Side-chain changes in a minibinder designed against a yippee-like protein

The target is protein yippee-like At3g55890 from Camellia sinensis.

Target sequence: MWDGREMLYPDTLMVTFNQTTAAHFFLCCQCSTLLVLVKDLMHLIPDIMINAGIFQNVVNVDVAGEAHYRAEDANVVTDVNCKGCRKLLGWKFVFVPVQTKEVQTGRFLLHLKKLLRWDINDEPVENA

Starting binder sequence: MSMTLEEVEREAGIPPRVIVRALPKDKLREILEKVIEVLPSERDELRRSFFEYFIEYAEEELAQ

This is the structural model for those sequences.
């Protein structure tokens, strides 16, 4: 069983956030790897069947390479997996010709049922 | 003033030609139509320059 993702900064490519402030996070539901701040949720997709959010500044994920790019509607996307456990989380918008306030090139669509929300106020701080 | 291809690729983080080559031609044509439609109103220099290179390369690809 994998326990931690609090890794040093070598080629393992894991990123941690400063946890000394009142920050709220979304974590991978399977391995608790920290993925994105709640403040970086740009839009909740209202379709309950999709159950996803559009995010910016997502970390600790693997973005599939150009051989896996595909069209969805008029956008180019590619799969996004958790770097800690490889769970498929959603996709990245690689190219969005017609941007809206919500959907923009470089943003991520993540399925909300694959995320856990964590409130740092319940756990103080710091760690390494 | 248009950016060079090297500047566009660096700032966008992806070359326009990569996108062109990754798509089946029917999807490329659909996306090209949207890019052409949006270009006249796009005010961001990076996006404008990216679109101009994308259009050139997409038209080359579709002409084959």
């Amino acid at each position: 069983m994998w326990d931690g993702r609090e890794m040093l900064y070598p080629d393992t490519l894991m990123v941690t956030f400063n946890q000394t402030t009142a920050a709220h996070f979304f974590l991978c539901c399977q391995c608790s790897t920290l993925l994105v701040l709640v403040k970086d949720l740009m839009h909740l997709i209202p379709d309950i069947m999709i159950n996803a959010g559009i995010f910016q500044n997502v970390v600790n994920v693997d973005v599939a390479g150009e051989a896996h790019y595909r069209a969805e509607d008029a956008n180019v996307v590619t799969d996004v997996n958790c770097k800690g456990c490889r769970k498929l989380l959603g996709w990245k918008f690689v190219f969005v010709p017609v941007q809206t306030k919500e959907v923009q090139t470089g943003r991520f669509l993540l399925h909300l049922k694959k995320l856990l929300r964590w409130d740092i106020n319940d756990e103080p701080v710091e760690n390494a | 003033m248009s950016m060079t291809l090297e500047e566009v690729e660096r700032e966008a983080g992806i070359p326009p030609r990569v996108i062109v080559r990754a798509l089946p031609k029917d999807k490329l044509r659909e996306i090209l139509e949207k890019v052409i439609e949006v270009l006249p109103s796009e005010r961001d220099e990076l996006r404008r320059s990216f679109f101009e290179y994308f259009i050139e390369y997409a038209e080359e690809e579709l002409a084959q």

All structures and binding outcomes described here come from computation, and none has been measured.

The first variant changes binder isoleucine 14 to leucine and leucine 23 to isoleucine. Both lie in loops, Ile14 against target Tyr69 and Leu23 against target Ala71 and Val76. The variant ranks far worse than the starting design, and no reliable bound arrangement emerges. Both changes only move a branch along the side chain, so shape may matter in at least one loop.

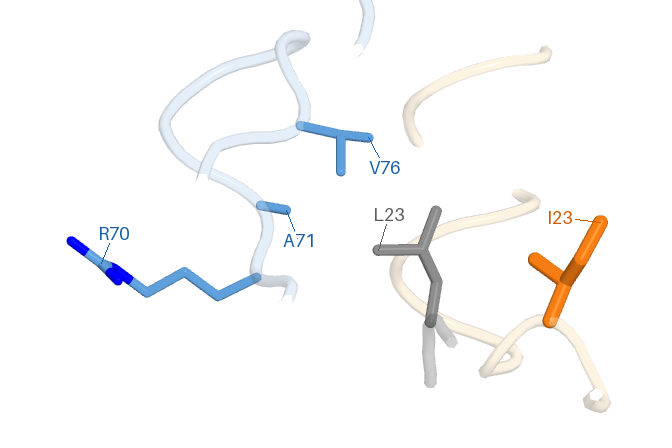
Leucine 23 to isoleucine, overlaid on the earlier pose near target Arg70, Ala71 and Val76, with the old side chain gray, the new one orange and target residues blue. Dashes in these pictures mark polar contacts in a single prediction; the text follows the consensus of the predictions, so the two can differ.

Isoleucine 19 to valine shortens a side chain in the binder's second helix that rests on target Phe95. This is predicted to weaken binding greatly. Val19 still reaches Phe95, so the contacts alone do not explain the loss, although the missing carbon may leave the packing looser.

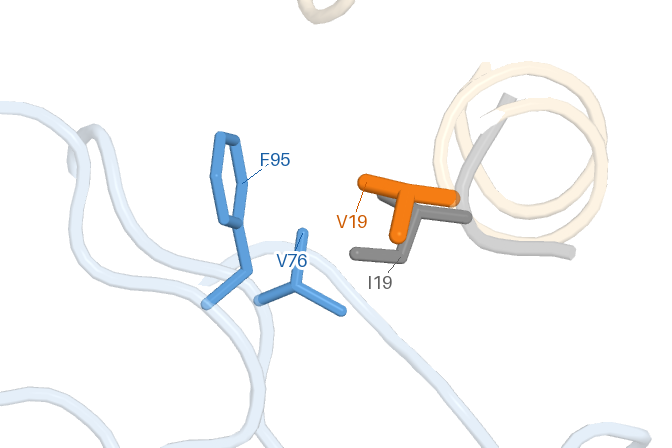
Isoleucine 19 to valine, with target Val76 and Phe95.

Changing isoleucine 14 to tryptophan and valine 18 to tyrosine puts aromatic rings where the binder meets target Tyr69 and Glu66, respectively. The pair scores far below the starting design. The binder's placement becomes uncertain, perhaps because one or both rings are too large.

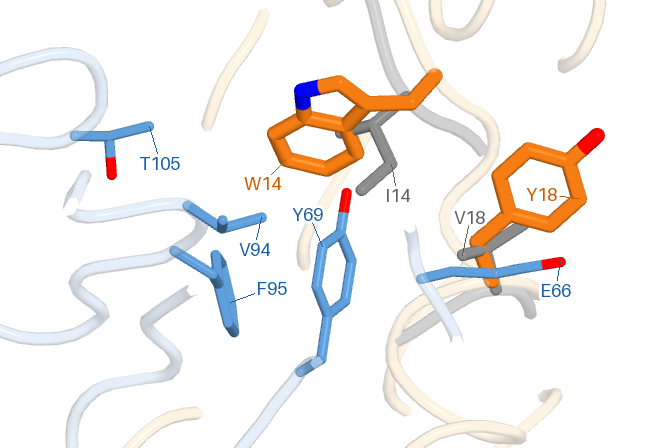
Isoleucine 14 to tryptophan and valine 18 to tyrosine, with target Glu66, Tyr69, Val94 and Phe95.

In the binder's fourth helix, phenylalanine 51 to valine removes a ring that lies against target Phe95 and Pro97. The variant ranks worse. Val51 keeps Phe95 but loses Pro97, suggesting that the ring's reach lets it cover both nonpolar surfaces.

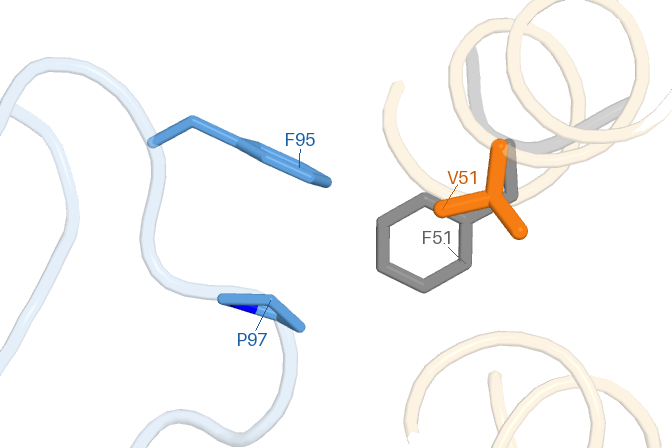
Phenylalanine 51 to valine, with target Phe95 and Pro97.

One turn along, phenylalanine 54 to isoleucine replaces another ring touching target Phe95. The change is predicted to be harmless, though it is not adopted. Ile54 only grazes Phe95, while binder Ile19 gains target Val76. Either that gain compensates or the ring contributes little.

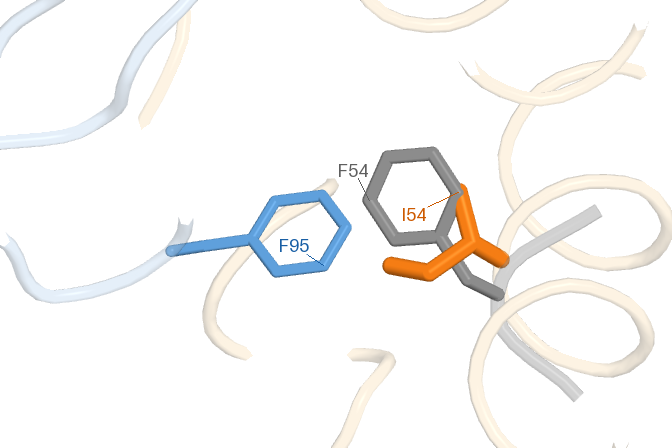
Phenylalanine 54 to isoleucine, with target Phe95.

Valine 38 to alanine trims a residue in the binder's third helix that sits against target Val98. It is predicted to strengthen binding, and this variant becomes the current lead. Ala38 just brushes target Pro97 and Val98, but binder Lys34 now lies against target Ala74 and Pro97. The smaller side chain probably lets the helix settle more favorably against the target's loops.

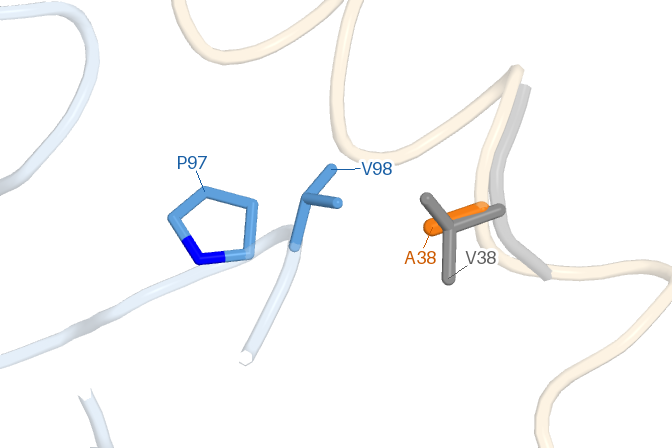
Valine 38 to alanine, with target Pro97 and Val98.

The next variant combines isoleucine 14 to tryptophan, at target Tyr69, with isoleucine 31 to tyrosine, where the binder's third helix meets target Ala74 and Phe95. It scores far below the current lead and has no dependable pose. Crowding is plausible, but Trp14 also appears in an earlier variant that fares badly, so Tyr31 cannot be singled out.

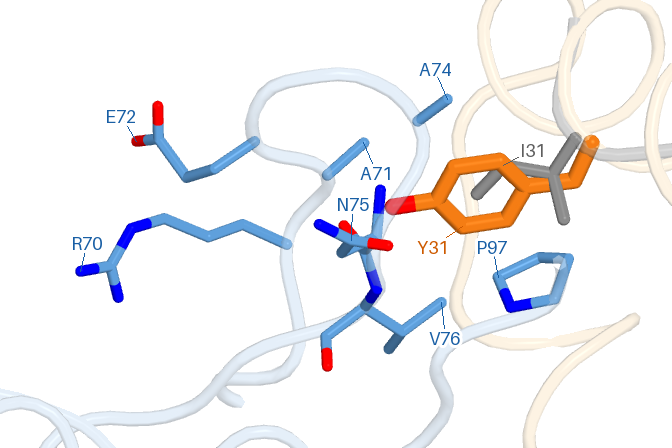
Isoleucine 31 to tyrosine, overlaid on the earlier pose near target Ala71, Ala74, Val76 and Pro97.

Arginine 47 to phenylalanine alters a polar residue in the binder's fourth helix. Arg47 hydrogen-bonds to the backbone of target Val96 and Pro97, and both bonds to and leans on target Gln99. The change is predicted to be very harmful. Phe47 stays against Gln99 but makes none of the hydrogen bonds. Exposed backbone carbonyls in a loop suit arginine's donor groups, and a hydrocarbon ring cannot satisfy them.

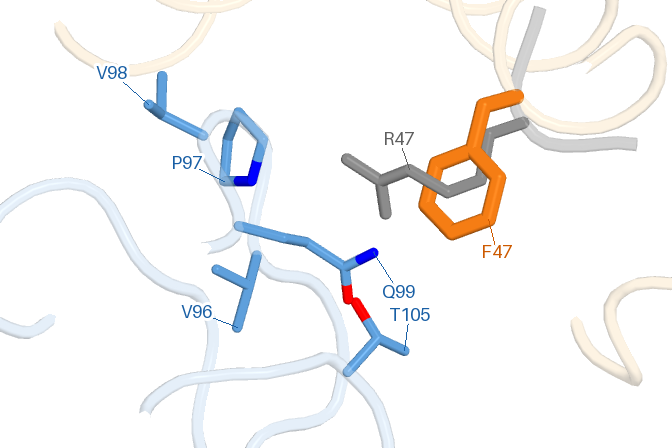
Arginine 47 to phenylalanine, with target Val96, Pro97, Val98 and Gln99.

Isoleucine 19 to lysine is then paired with arginine 47 to isoleucine. In the current lead, Ile19 touches target Val76 and Phe95, and Arg47 bonds to the target loop around Pro97. This variant ranks far worse, and the model cannot place it with confidence. Putting a charge on a nonpolar patch and removing hydrogen-bond donors could each be responsible.

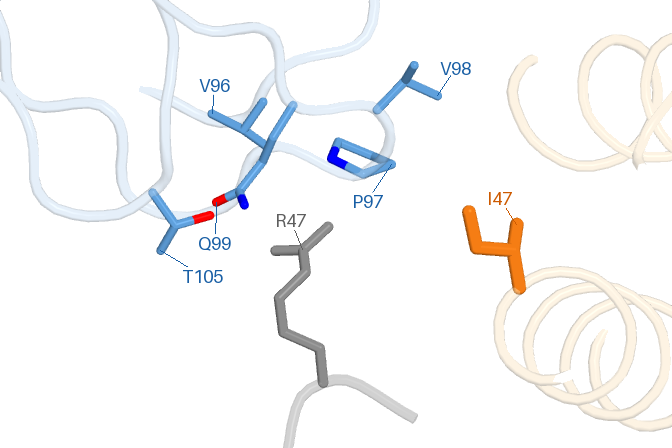
Arginine 47 to isoleucine, overlaid on the earlier pose near target Val96, Pro97, Val98 and Gln99.

Another variant changes methionine 1 to proline and isoleucine 31 to valine. Binder Met1 has no lasting contact with the target, whereas Ile31 meets target Ala74 and Phe95. The variant scores above the current lead and replaces it, carrying both changes forward with Ala38. Val31 keeps those partners and adds target Val76, which binder Leu23 gives up, and Pro1 makes no stable contact. A closer fit at position 31 is a reasonable inference, but the two changes are not tested separately.

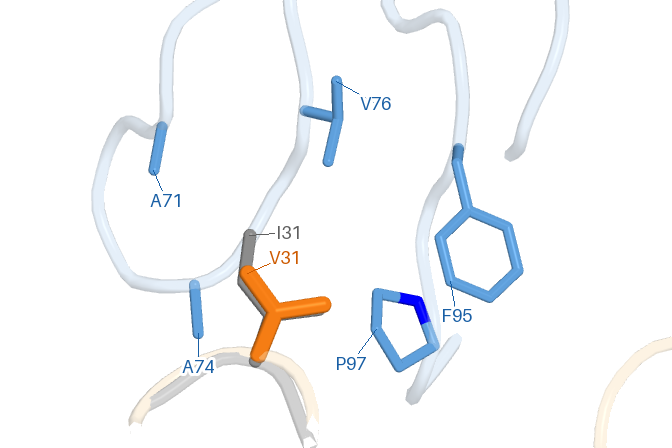
Isoleucine 31 to valine, with the old binder overlaid on the new pose near target Ala74, Val76 and Phe95.

Glutamate 11 to tyrosine comes together with leucine 23 to glutamate. Glu11, in the binder's first helix, has no regular target partner, and Leu23 now rests on target Arg70. The combination is predicted to weaken binding sharply, and no clear pose is found. Although glutamate could in principle pair with arginine, it may be poorly suited to a site that held a nonpolar side chain. A contribution from Tyr11 cannot be excluded.

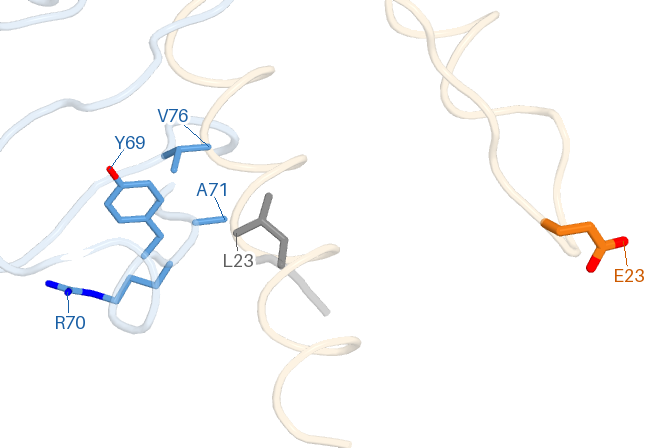
Leucine 23 to glutamate, overlaid on the earlier pose near target Tyr69, Arg70, Ala71 and Val76.

Glutamate 11 to serine changes the same non-contacting binder position on its own. The variant ranks about level with the current lead, which is retained. Ser11 likewise finds no steady partner, so the negative charge here seems dispensable.

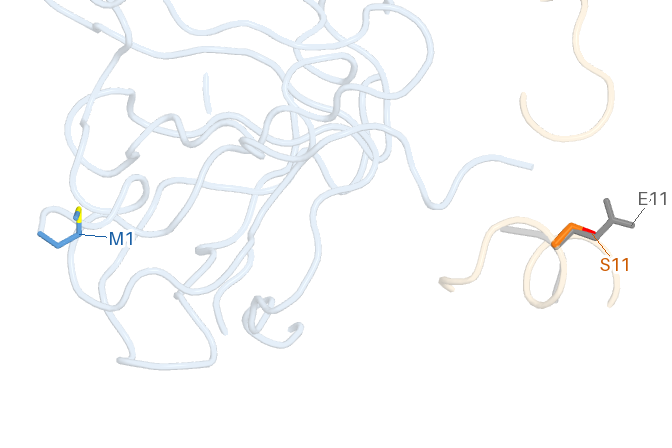
Glutamate 11 to serine, with target Met1.

Alanine 38 to isoleucine enlarges the binder residue that skims target Pro97 and Val98. The result scores far below the current lead. Ile38 makes fuller contact with both, and binder Val18 and Leu23 pick up contacts, but binder Lys34 loses target Pro97, while Ile19 and Val31 lose target Val76. The extra bulk appears to prop the helix away and shift the interface, consistent with alanine ranking better than valine.

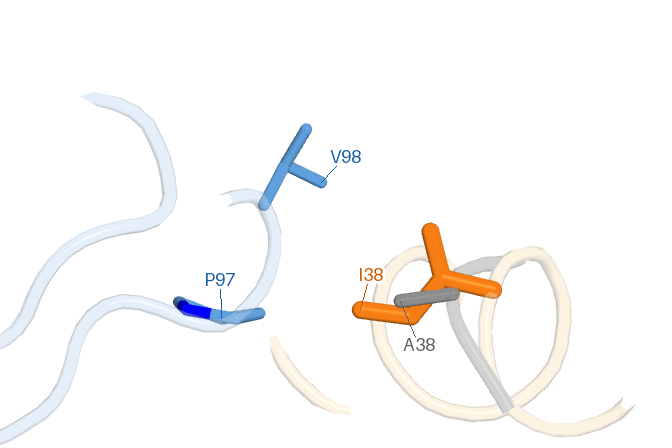
Alanine 38 to isoleucine, with target Pro97 and Val98.

Isoleucine 14 to methionine and glutamate 30 to valine alter binder residues that respectively touch target Tyr69 and graze target Ala74. Together they leave predicted binding essentially unchanged and are not kept. Met14 moves to target Val94 and Val30 settles on Ala74. Elsewhere, binder Val18 gains target Tyr69 and Leu23 gains target Ala71, while binder Ile19 loses target Val76 and Phe54 loses target Phe95. The gains and losses may simply cancel.

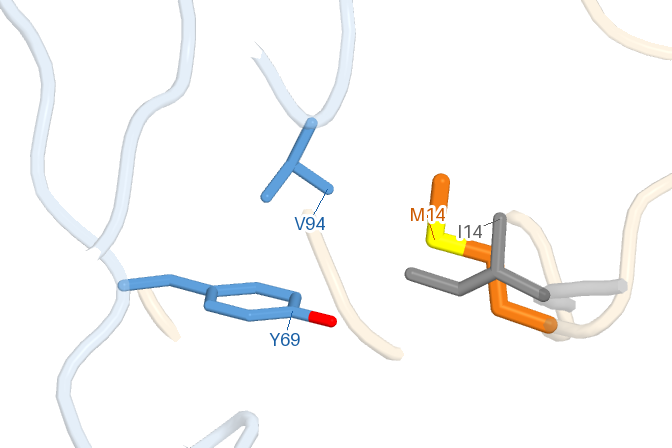
Isoleucine 14 to methionine, with target Tyr69 and Val94.

Two changes in the binder's third helix follow: lysine 27 to arginine, beside target Ala71, and alanine 38 to phenylalanine, at the edge of target Pro97 and Val98. The variant ranks far worse and yields no trustworthy complex. Given the result with isoleucine, the ring at position 38 is the likelier cause.

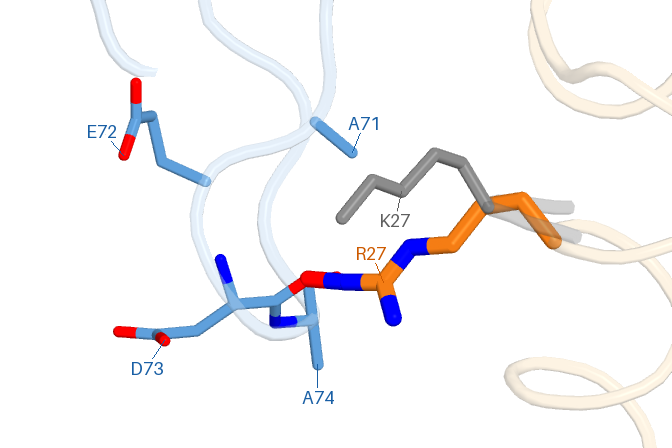
Lysine 27 to arginine, with target Ala71, Glu72, Asp73 and Ala74.

Isoleucine 14 to valine shortens the binder's loop contact with target Tyr69. It is predicted to be harmless, and the current lead stands. Val14 lies only lightly against target Tyr69 and Val94, suggesting that close packing here is not essential.

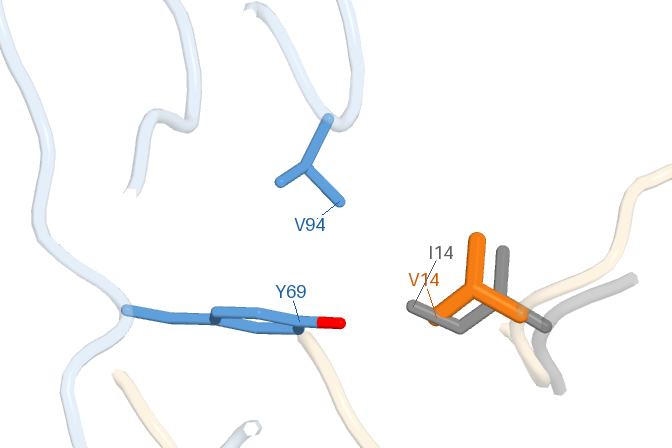
Isoleucine 14 to valine, with target Tyr69 and Val94.

Glutamate 11 to lysine reverses a charge with no steady target contact, and phenylalanine 50 to tyrosine adds a hydroxyl to a fourth-helix ring resting on target Phe95. The pair scores about the same as the current lead and is not carried forward. Lys11 remains unengaged and Tyr50 still meets Phe95, so the aromatic packing seems to survive the added hydroxyl.

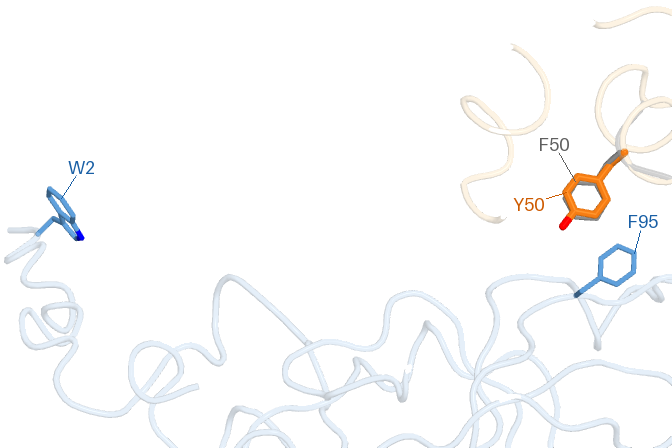
Phenylalanine 50 to tyrosine, with target Trp2 and Phe95.

Lysine 27 to arginine, at the binder's contact with target Ala71, is now made alone. It ranks neither better nor worse, so Lys27 stays. Arg27 keeps the contact, as might be expected of another long, positively charged side chain. This points to Phe38 as the harmful change in the earlier pair.

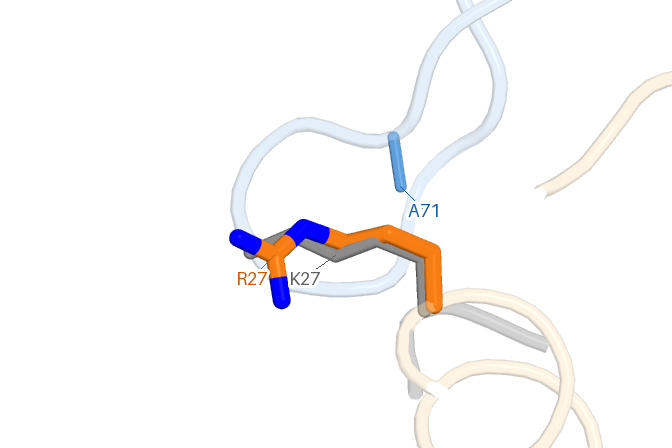
Lysine 27 to arginine, with target Ala71.

Valine 31 to alanine cuts back the binder residue touching target Ala74, Val76 and Phe95. A large weakening of binding is predicted. Ala31 loses Val76 and Phe95 and only skims target Ala74 and Pro97, while binder Leu23 shifts from target Arg70 to Ala71 and Val76, and binder Val18 gains target Tyr69. A lone methyl group is probably too small to fill this nonpolar site.

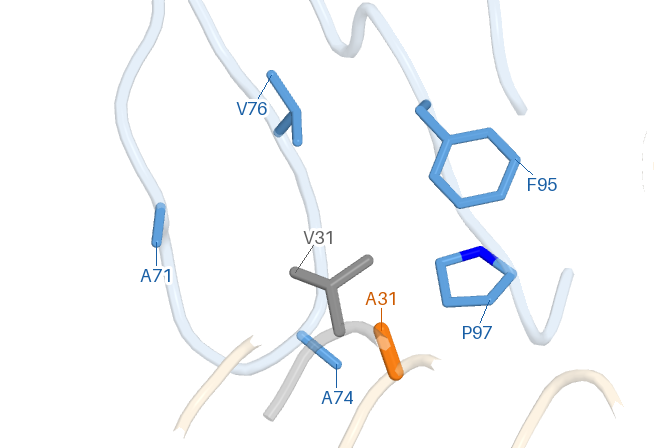
Valine 31 to alanine, with target Ala74, Val76, Phe95 and Pro97.

The best design overall carries methionine 1 to proline, isoleucine 31 to valine and valine 38 to alanine. It ranks far better than the starting design, and its interface is predicted with confidence.

Final binder sequence: PSMTLEEVEREAGIPPRVIVRALPKDKLREVLEKVIEALPSERDELRRSFFEYFIEYAEEELAQ

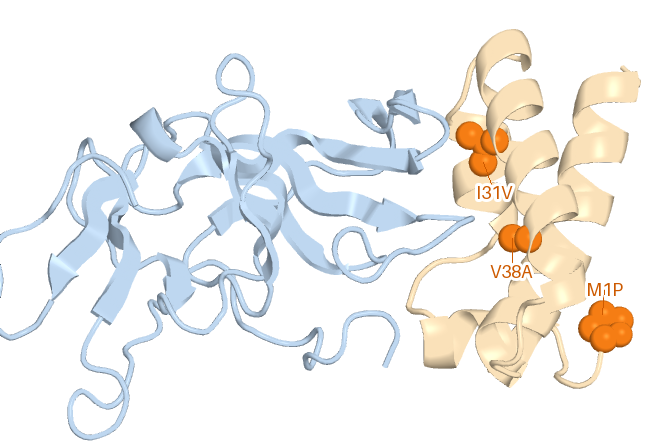
The final complex, with the target pale blue, the binder pale orange and the side chains that differ from the start shown as orange spheres.

The predictions favor a closely fitted nonpolar surface around target Phe95, Val76 and Pro97, formed by binder Ile19, Val31, Val35, Phe50, Phe51 and Phe54. Isoleucine is preferred to valine at position 19, and phenylalanine to valine at 51, whereas position 50 appears to accept tyrosine and 54 accepts isoleucine. Position 31 suits a medium, branched side chain, and alanine there is too little. Position 38 is best kept small, which seems to let binder Lys34 lie along target Ala74, Pro97 and Val98. Beside this surface, the predictions favor arginine at 47, hydrogen-bonding to target Gln99 and the backbone of Val96 and Pro97.

There is more latitude at binder position 11, at 14, where valine and apparently methionine serve, and at 27, which takes lysine or arginine. The clearest things to avoid are bulk at 38, smaller side chains at 19, 31 and 51, and loss of the hydrogen bonds at 47. Large rings at 14, 18 or 31, charges at 19 or 23, and the paired exchange of leucine and isoleucine at 14 and 23 also look unfavorable, though that evidence comes only from combined changes.